# Designing a minibinder for a GCN5-related N-acetyltransferase

Our target was a GCN5-related N-acetyltransferase from Cyanophyceae.

Target sequence: MVVQSVKLPIAKAIAKQLLNISNQSIILREAQFPQDNLFLLDVYSSTREDVQVVIDWTQEQKTAFIQMQFNAQHSYYQEHYSEAEFLIITVENIPVGRLYIERWDKEFRIIDIALLASHRQQLIGSSLLKAILMIAQEEGLAVTIHVENYNRAMNLYHRLGFRKIGNCGLYDLMEWLPSSSVNNQ

Starting binder: MRRRRRWDDEDFAEKIREFFRETLKAFKKMSPEEREEFLRRAAEASKKGSFFEHFVIVIIFFA

Predicted structure:
């Protein structure tokens, strides 16, 4: 009898739930480093409007600064979240975002979820979050994420049943809890 | 291997988010010459592939 760990168990569980949630061709695949780095930099850059709007900097300086912070974040994620699944979100075989997620003792931690600006507000993010919540409900686990205080997606997290349980600078720690009646199985 | 607990992450997560925020604030206050030097060092740190090297650069420019 071969006992092998399932490769990308969270991604596979999400894919199963998505069949019941969305008609979109949302597919998660493992990020490849460095092959996906240019794409992931584009995703990261799309989240950094705070840098892009600085008038006094050249575009070269803005690009280099964003590149530096992307590289620092990438190194930190690789070093700190060694058991995470680092996933590329694709729609119709086109990369559109990233989903970094790790299973912890009592929760799924969404380390990062981001889409290119062109693919926001199309139910991609909400479908992925709903799939994660369905898995968490089945496993009796919480789901947590740090969200910027003024992030436009905050309303989505509240609608899905996340609650603020802490604050860390400009980020709120948001938590979703499974129903206790289902957890008794 | 034990799965991670929330307390294990909380200290690192706070310090890392502070690092990114303070780095942006510091960069905004730099002269054009300081920004060029900071970016040059950041590119060298990226070649090494370690978060520690990025953190060292920020300490140098904050001190």
């Amino acid at each position: 009898m071969v006992v092998q760990s399932v490769k990308l168990p969270i991604a596979k569980a999400i894919a199963k739930q998505l069949l019941n949630i969305s008609n979109q061709s949302i597919i998660l695949r493992e990020a490849q480093f460095p092959q996906d780095n240019l794409f992931l930099l584009d995703v990261y850059s799309s989240t950094r409007e705070d840098v892009q709007v600085v008038i006094d900097w050249t575009q070269e300086q803005k690009t280099a600064f964003i590149q530096m912070q992307f590289n620092a974040q990438h190194s930190y994620y690789q070093e700190h979240y060694s058991e995470a699944e680092f996933l590329i979100i694709t729609v119709e075989n086109i990369p559109v975002g990233r989903l970094y997620i790790e299973r912890w003792d009592k929760e799924f931690r969404i380390i990062d979820i981001a889409l290119l600006a062109s693919h926001r507000q199309q139910l991609i993010g909400s479908s992925l979050l709903k799939a994660i919540l369905m898995i968490a409900q089945e496993e009796g686990l919480a789901v947590t994420i740090h969200v910027e205080n003024y992030n436009r997606a905050m309303n989505l997290y509240h609608r899905l049943g996340f609650r603020k349980i802490g604050n860390c600078g400009l980020y709120d720690l948001m938590e979703w809890l499974p129903s206790s009646s289902v957890n008794n199985q | 291997m034990r799965r991670r607990r929330r307390w294990d992450d909380e200290d690192f997560a706070e310090k890392i988010r502070e690092f990114f925020r303070e780095t942006l604030k510091a960069f905004k206050k730099m002269s054009p010459e300081e920004r060029e030097e900071f970016l040059r060092r950041a590119a060298e740190a990226s070649k090494k592939g370690s978060f520690f090297e990025h953190f060292v650069i920020v300490i140098i420019f904050f001190a």

Every structure, and every verdict on whether a change raised, lowered or preserved binding, was computed rather than measured.

## A13F

We began with A13F, and its predicted consequence for complex formation was a gain. This alanine, in the binder's first helix, had only grazed target Y76. Phenylalanine reached target H146, C168 and Y171, presumably covering surface that a methyl group could not. Binder E10 also gained a salt bridge to target R109 and a hydrogen bond to H146. We kept the replacement.

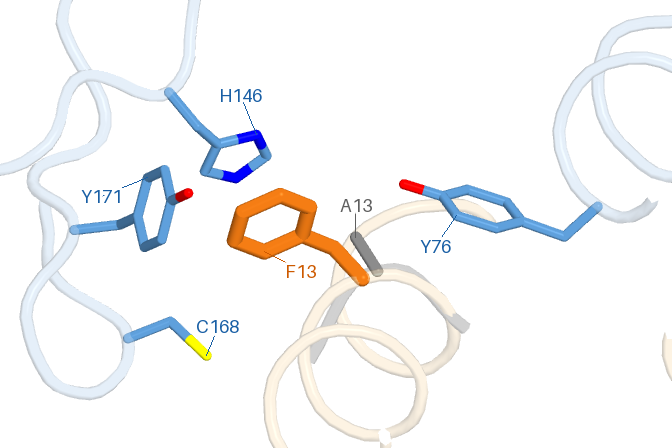
A13F, with the old side chain gray, the new one orange, and target Y76, H146, C168 and Y171 blue. Each close-up shows one of several predicted models, with close polar atoms joined by dashes; the text follows the consensus of the predictions, so the two can differ.

## E14L, E36P and S46A

Honestly, the E14L, E36P, S46A mutant looked like a big step backward in the prediction. Binder E14 had rested against target C168, while E36 and S46, in the second helix, had hydrogen-bonded to target Q61 and N71. Neither new side chain could make those bonds, and proline can disrupt a helix. No reliable complex emerged, so we dropped the mutant.

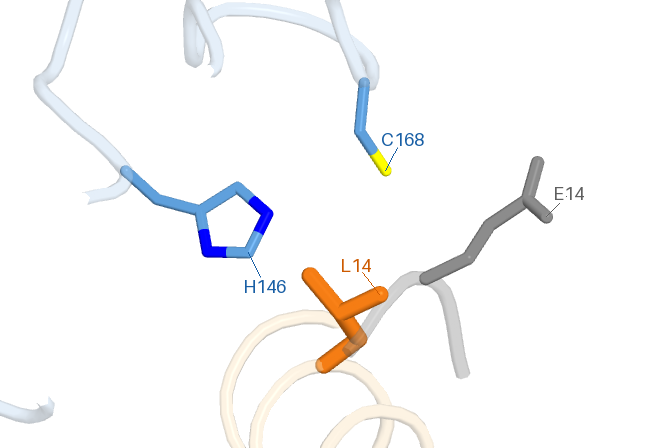
E14L overlaid on the earlier pose, beside target H146 and C168.

## R4K, L24M and F51H

Against the target, the R4K, L24M, F51H form was predicted to perform far worse than the best design so far. Binder R4, in the opening loop, had bonded to target H80 and E102. Binder L24 had touched target W57 and F65, and F51, in the third helix, had covered A72, S75 and Y76. Lysine offers fewer hydrogen bonds than arginine, and histidine is more polar than phenylalanine, but without a trustworthy pose we could not assign blame.

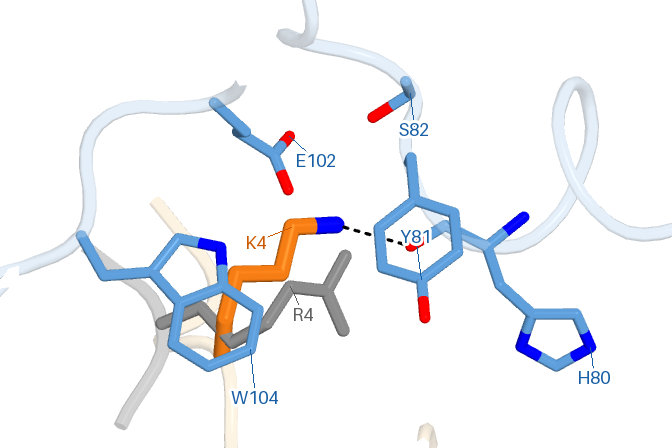
R4K near target H80, Y81, S82, E102 and W104.

## R6F, F27Y and S46P

Together, R6F, F27Y and S46P made for a much worse predicted binder, with no dependable pose. Phenylalanine could not reproduce binder R6's salt bridges to target E107 and E175. Tyrosine added a hydroxyl where F27 had met target W57 and F65, and proline removed the serine that bonded to target N71. Any of these might have hurt.

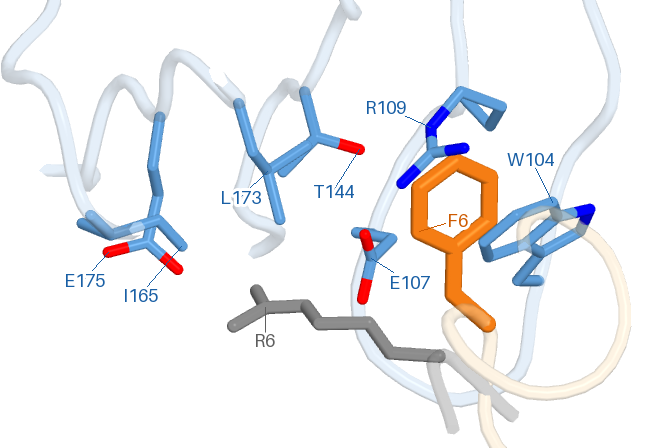
R6F overlaid on the earlier pose, with target residues including E107, R109 and E175.

## R3D, E10Q and F27N

Now, when it came to R3D, E10Q and F27N, predicted binding got far worse. Binder R3 had lain along target R103, W104 and D105, and E10 had paired with target R109. The first charge was reversed and the second erased, while polar asparagine replaced the ring facing target W57 and F65. The complex could not be modelled convincingly, leaving the cause open.

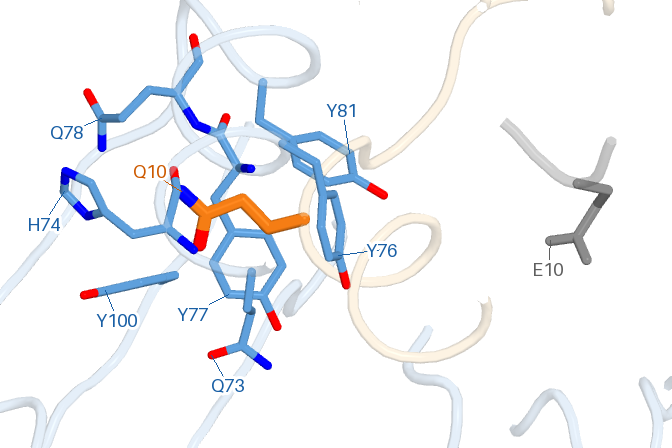
E10Q overlaid on the earlier pose, with target residues including Y76, Y77 and Y81.

## I16K, R17A and S50D

Next came I16K, R17A and S50D, and their computed consequence was essentially no difference. Binder positions 16 and 17 still touched target Y76 and Y171, respectively, suggesting some tolerance there. The new loop aspartate sat near the like-charged target E79, and binder E10 lost its bonds to R109 and H146. We stayed with A13F alone.

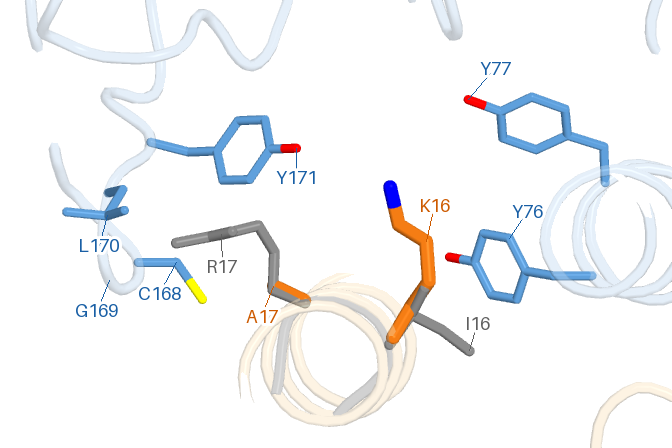
R17A and I16K, with target residues including Y76, Y77, L170 and Y171.

## S46A

Frankly, the S46A mutant looked like a major step backward in the modelling, which gave no credible pose. This replacement simply removed the binder hydroxyl that had hydrogen-bonded to target N71. That bond therefore seemed important, and losing it could also have accounted for both earlier mutants that changed S46.

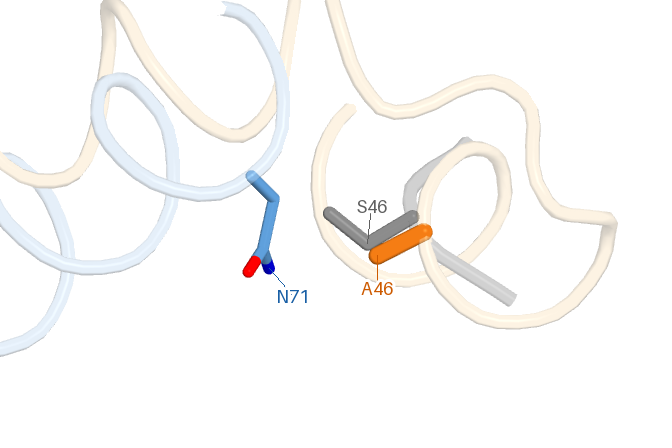
S46A overlaid on the earlier pose, beside target N71.

## R17S, L24F and R35K

The R17S, L24F, R35K form was predicted to perform better than the best design so far. In the first helix, binder L24 had touched target W57 and F65; phenylalanine kept those and extended to D50, V51 and V54. Binder S17 stayed against target Y171, and K35 against W57. Fuller coverage of that largely hydrophobic patch was a plausible explanation, though the replacements arrived together. We kept all three.

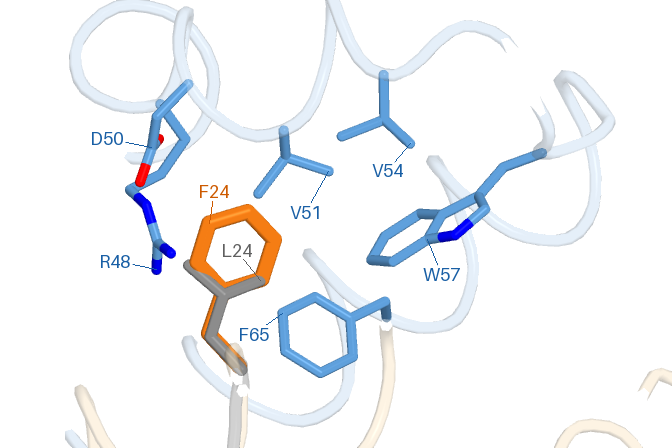
L24F among target R48, D50, V51, V54, W57 and F65.

## F13I, F24L and F38W

Against the target, F13I, F24L and F38W made for a far worse predicted binder, and the pose became unreliable. Gone were the binder ring against target H146, C168 and Y171 and the ring beside V51, V54 and W57. Tryptophan also added bulk where binder F38 had met target M68. Since earlier designs had docked without either ring, crowding at position 38 may have contributed.

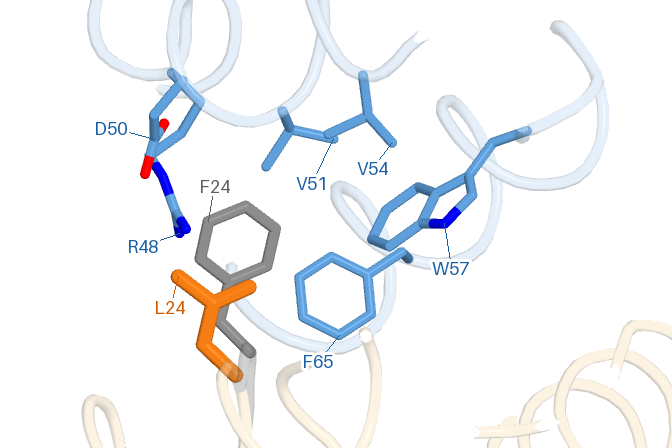
F24L overlaid on the earlier pose, with target residues including V51, V54, W57 and F65.

## E14Y, F20P and R21F

With E14Y, F20P and R21F, predicted binding got much worse. Binder E14 and R21 had touched target C168 and L170, while F20 had lain against Q69, A72 and Q73, with a backbone hydrogen bond to Q69. A proline in the middle of the first helix might well have distorted it, but we had no believable complex to check.

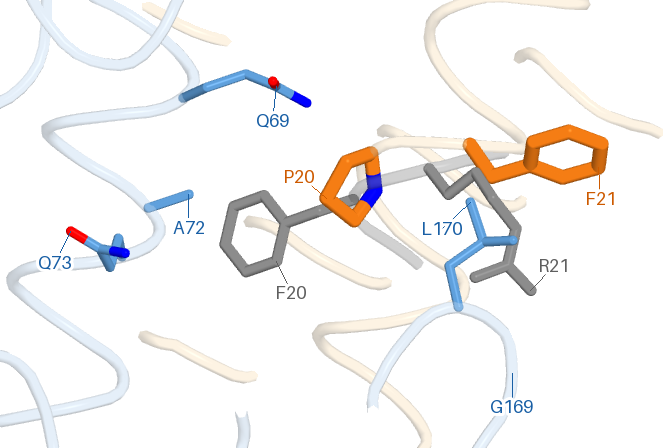
F20P and R21F overlaid on the earlier pose, with target Q69, A72, Q73, G169 and L170.

## F12S, F20Q and F27M

Then came F12S, F20Q and F27M, whose predicted consequence was a gain. Binder F12 had touched target Y76 and H80; serine stayed with Y76, adding a backbone hydrogen bond. At position 20, glutamine traded contact with target A72 and Q73 for hydrogen bonds to Y44 and the Q69 backbone, suggesting that this site welcomed an amide. Methionine retained F27's contacts with target W57 and F65.

Elsewhere, binder R4, K15 and I16 gained contacts, while R4 and D9 each lost a hydrogen bond to target H80, and E10 lost its salt bridge. No single replacement could claim the credit, and we carried all three forward.

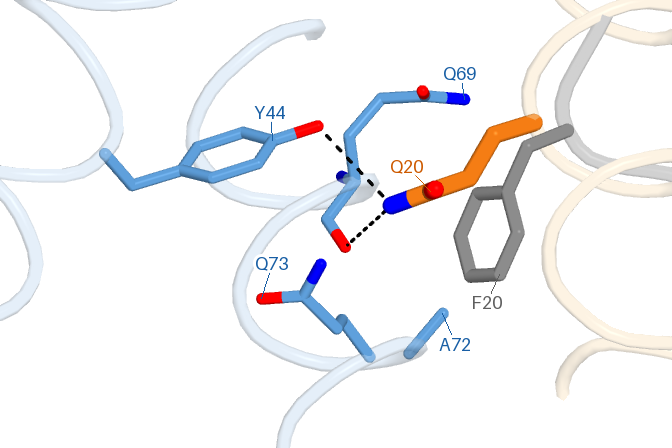
F20Q among target Y44, Q69, A72 and Q73.

## E10Q

Honestly, the E10Q mutant looked like a wash in the prediction. By now binder E10 had no persistent contact with the target, and glutamine made none either, so the charge seemed dispensable in this background. We left E10 in place.

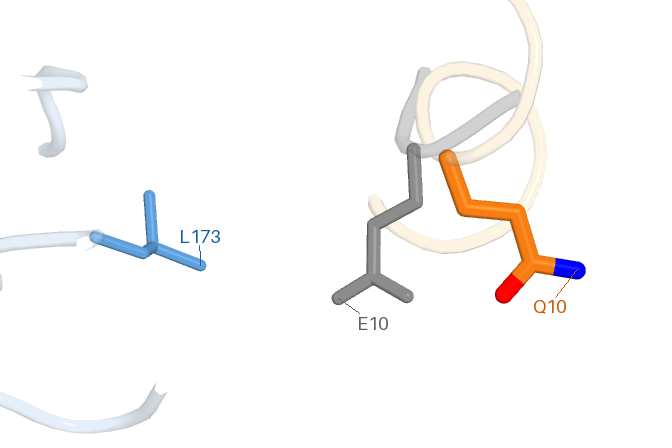
E10Q, shown with target L173.

## R6Y, Q20N and G49Q

The R6Y, Q20N, G49Q form was predicted to perform worse than the best design so far. At binder position 6, tyrosine exchanged salt bridges to target E107 and E175 for contact with I165 and L173. Binder R4 picked up E175, but R3 slipped off target R103 and W104. Asparagine still bonded to target Y44, and loop position 49 remained peripheral. The disturbance around R6 seemed the likeliest cost.

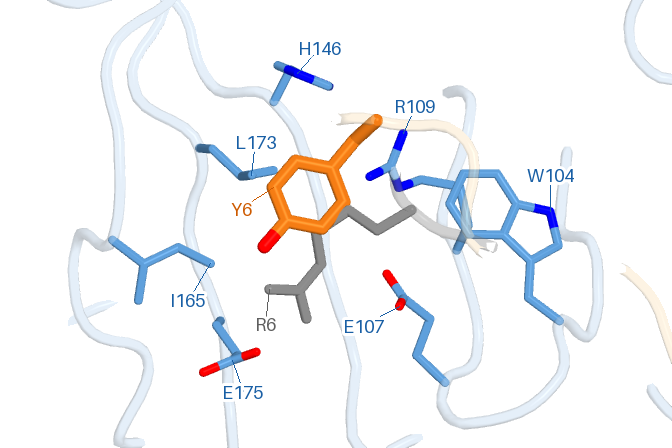
R6Y, with target residues including E107, I165, L173 and E175.

## D9S, G49K and F51L

Together, D9S, G49K and F51L made for a worse predicted binder. Binder D9 had hydrogen-bonded to target Y81 and formed a salt bridge with R109; serine held neither. Leucine merely brushed target S75, where F51 had also covered A72 and Y76, and K49 found no partner. Binder D11 took over R109, and S12 and F13 met Y81, but that apparently did not compensate, especially with R3 losing contacts too.

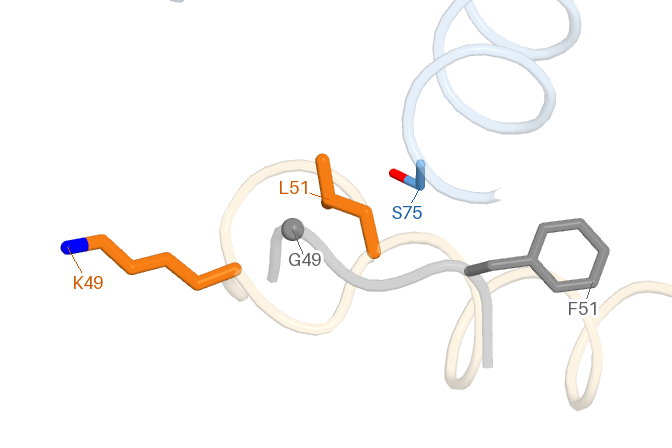
F51L and G49K near target S75, with the old binder overlaid on the new pose.

## R3A, D9E and F19L

When it came to R3A, D9E and F19L, predicted binding got worse. None of the new side chains held a lasting contact. The binder gave up R3's contacts with target R103, W104 and D105, D9's with Y81, W104 and R109, and F19's with M68 and A72. Binder D11 again took over R109. Even glutamate did not stand in for aspartate here, hinting that length mattered alongside charge.

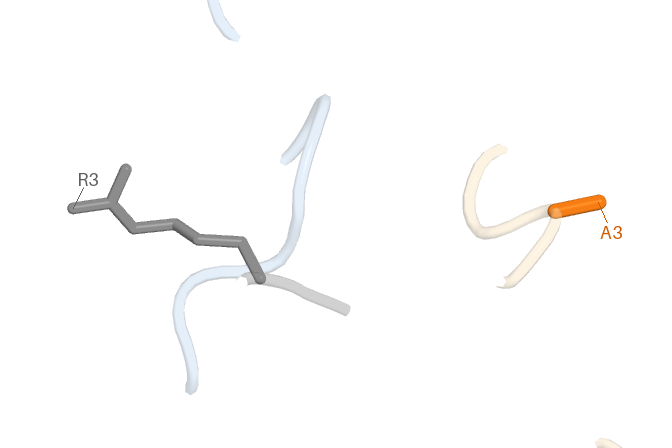
R3A with the old binder overlaid on the new pose and no target residue close enough to draw.

## What the target wanted from a binder

The best design overall combined F12S, A13F, R17S, F20Q, L24F, F27M and R35K. It had a confidently modelled interface and was predicted to bind far better than the starting design.

Final binder: MRRRRRWDDEDSFEKISEFQRETFKAMKKMSPEEKEEFLRRAAEASKKGSFFEHFVIVIIFFA

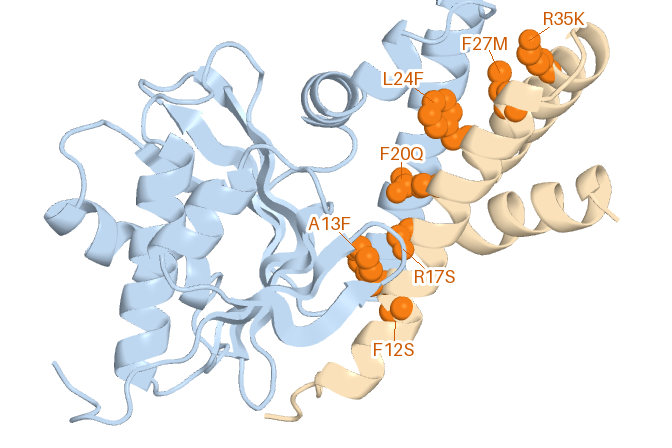
The final complex, with the target pale blue, the binder pale orange and the changed side chains as orange spheres.

The predictions most clearly favored two binder residues, each tested alone: phenylalanine at 13, against target H146, C168 and Y171, and serine at 46, bonded to target N71.

With less certainty, since these positions changed in groups, they favored hydrophobic binder side chains around target W57 and F65, namely phenylalanine at 24 and methionine or phenylalanine at 27. Binder F19, F38 and F51 covered the target helix from F65 to Y76, and glutamine at 20 supplied a hydrogen bond to target Y44. Near the binder's N-terminus, the favored pattern was charged, with R4 facing target E102, R6 facing E107 and E175, and D9 facing R109. Binder positions 10, 16 and 17 appeared more forgiving.

Above all, the predictions argued against removing the S46 hydroxyl. They also cautioned against putting proline in the helices, disturbing those N-terminal charge pairs, or shrinking the rings at binder positions 13, 19, 24 and 51.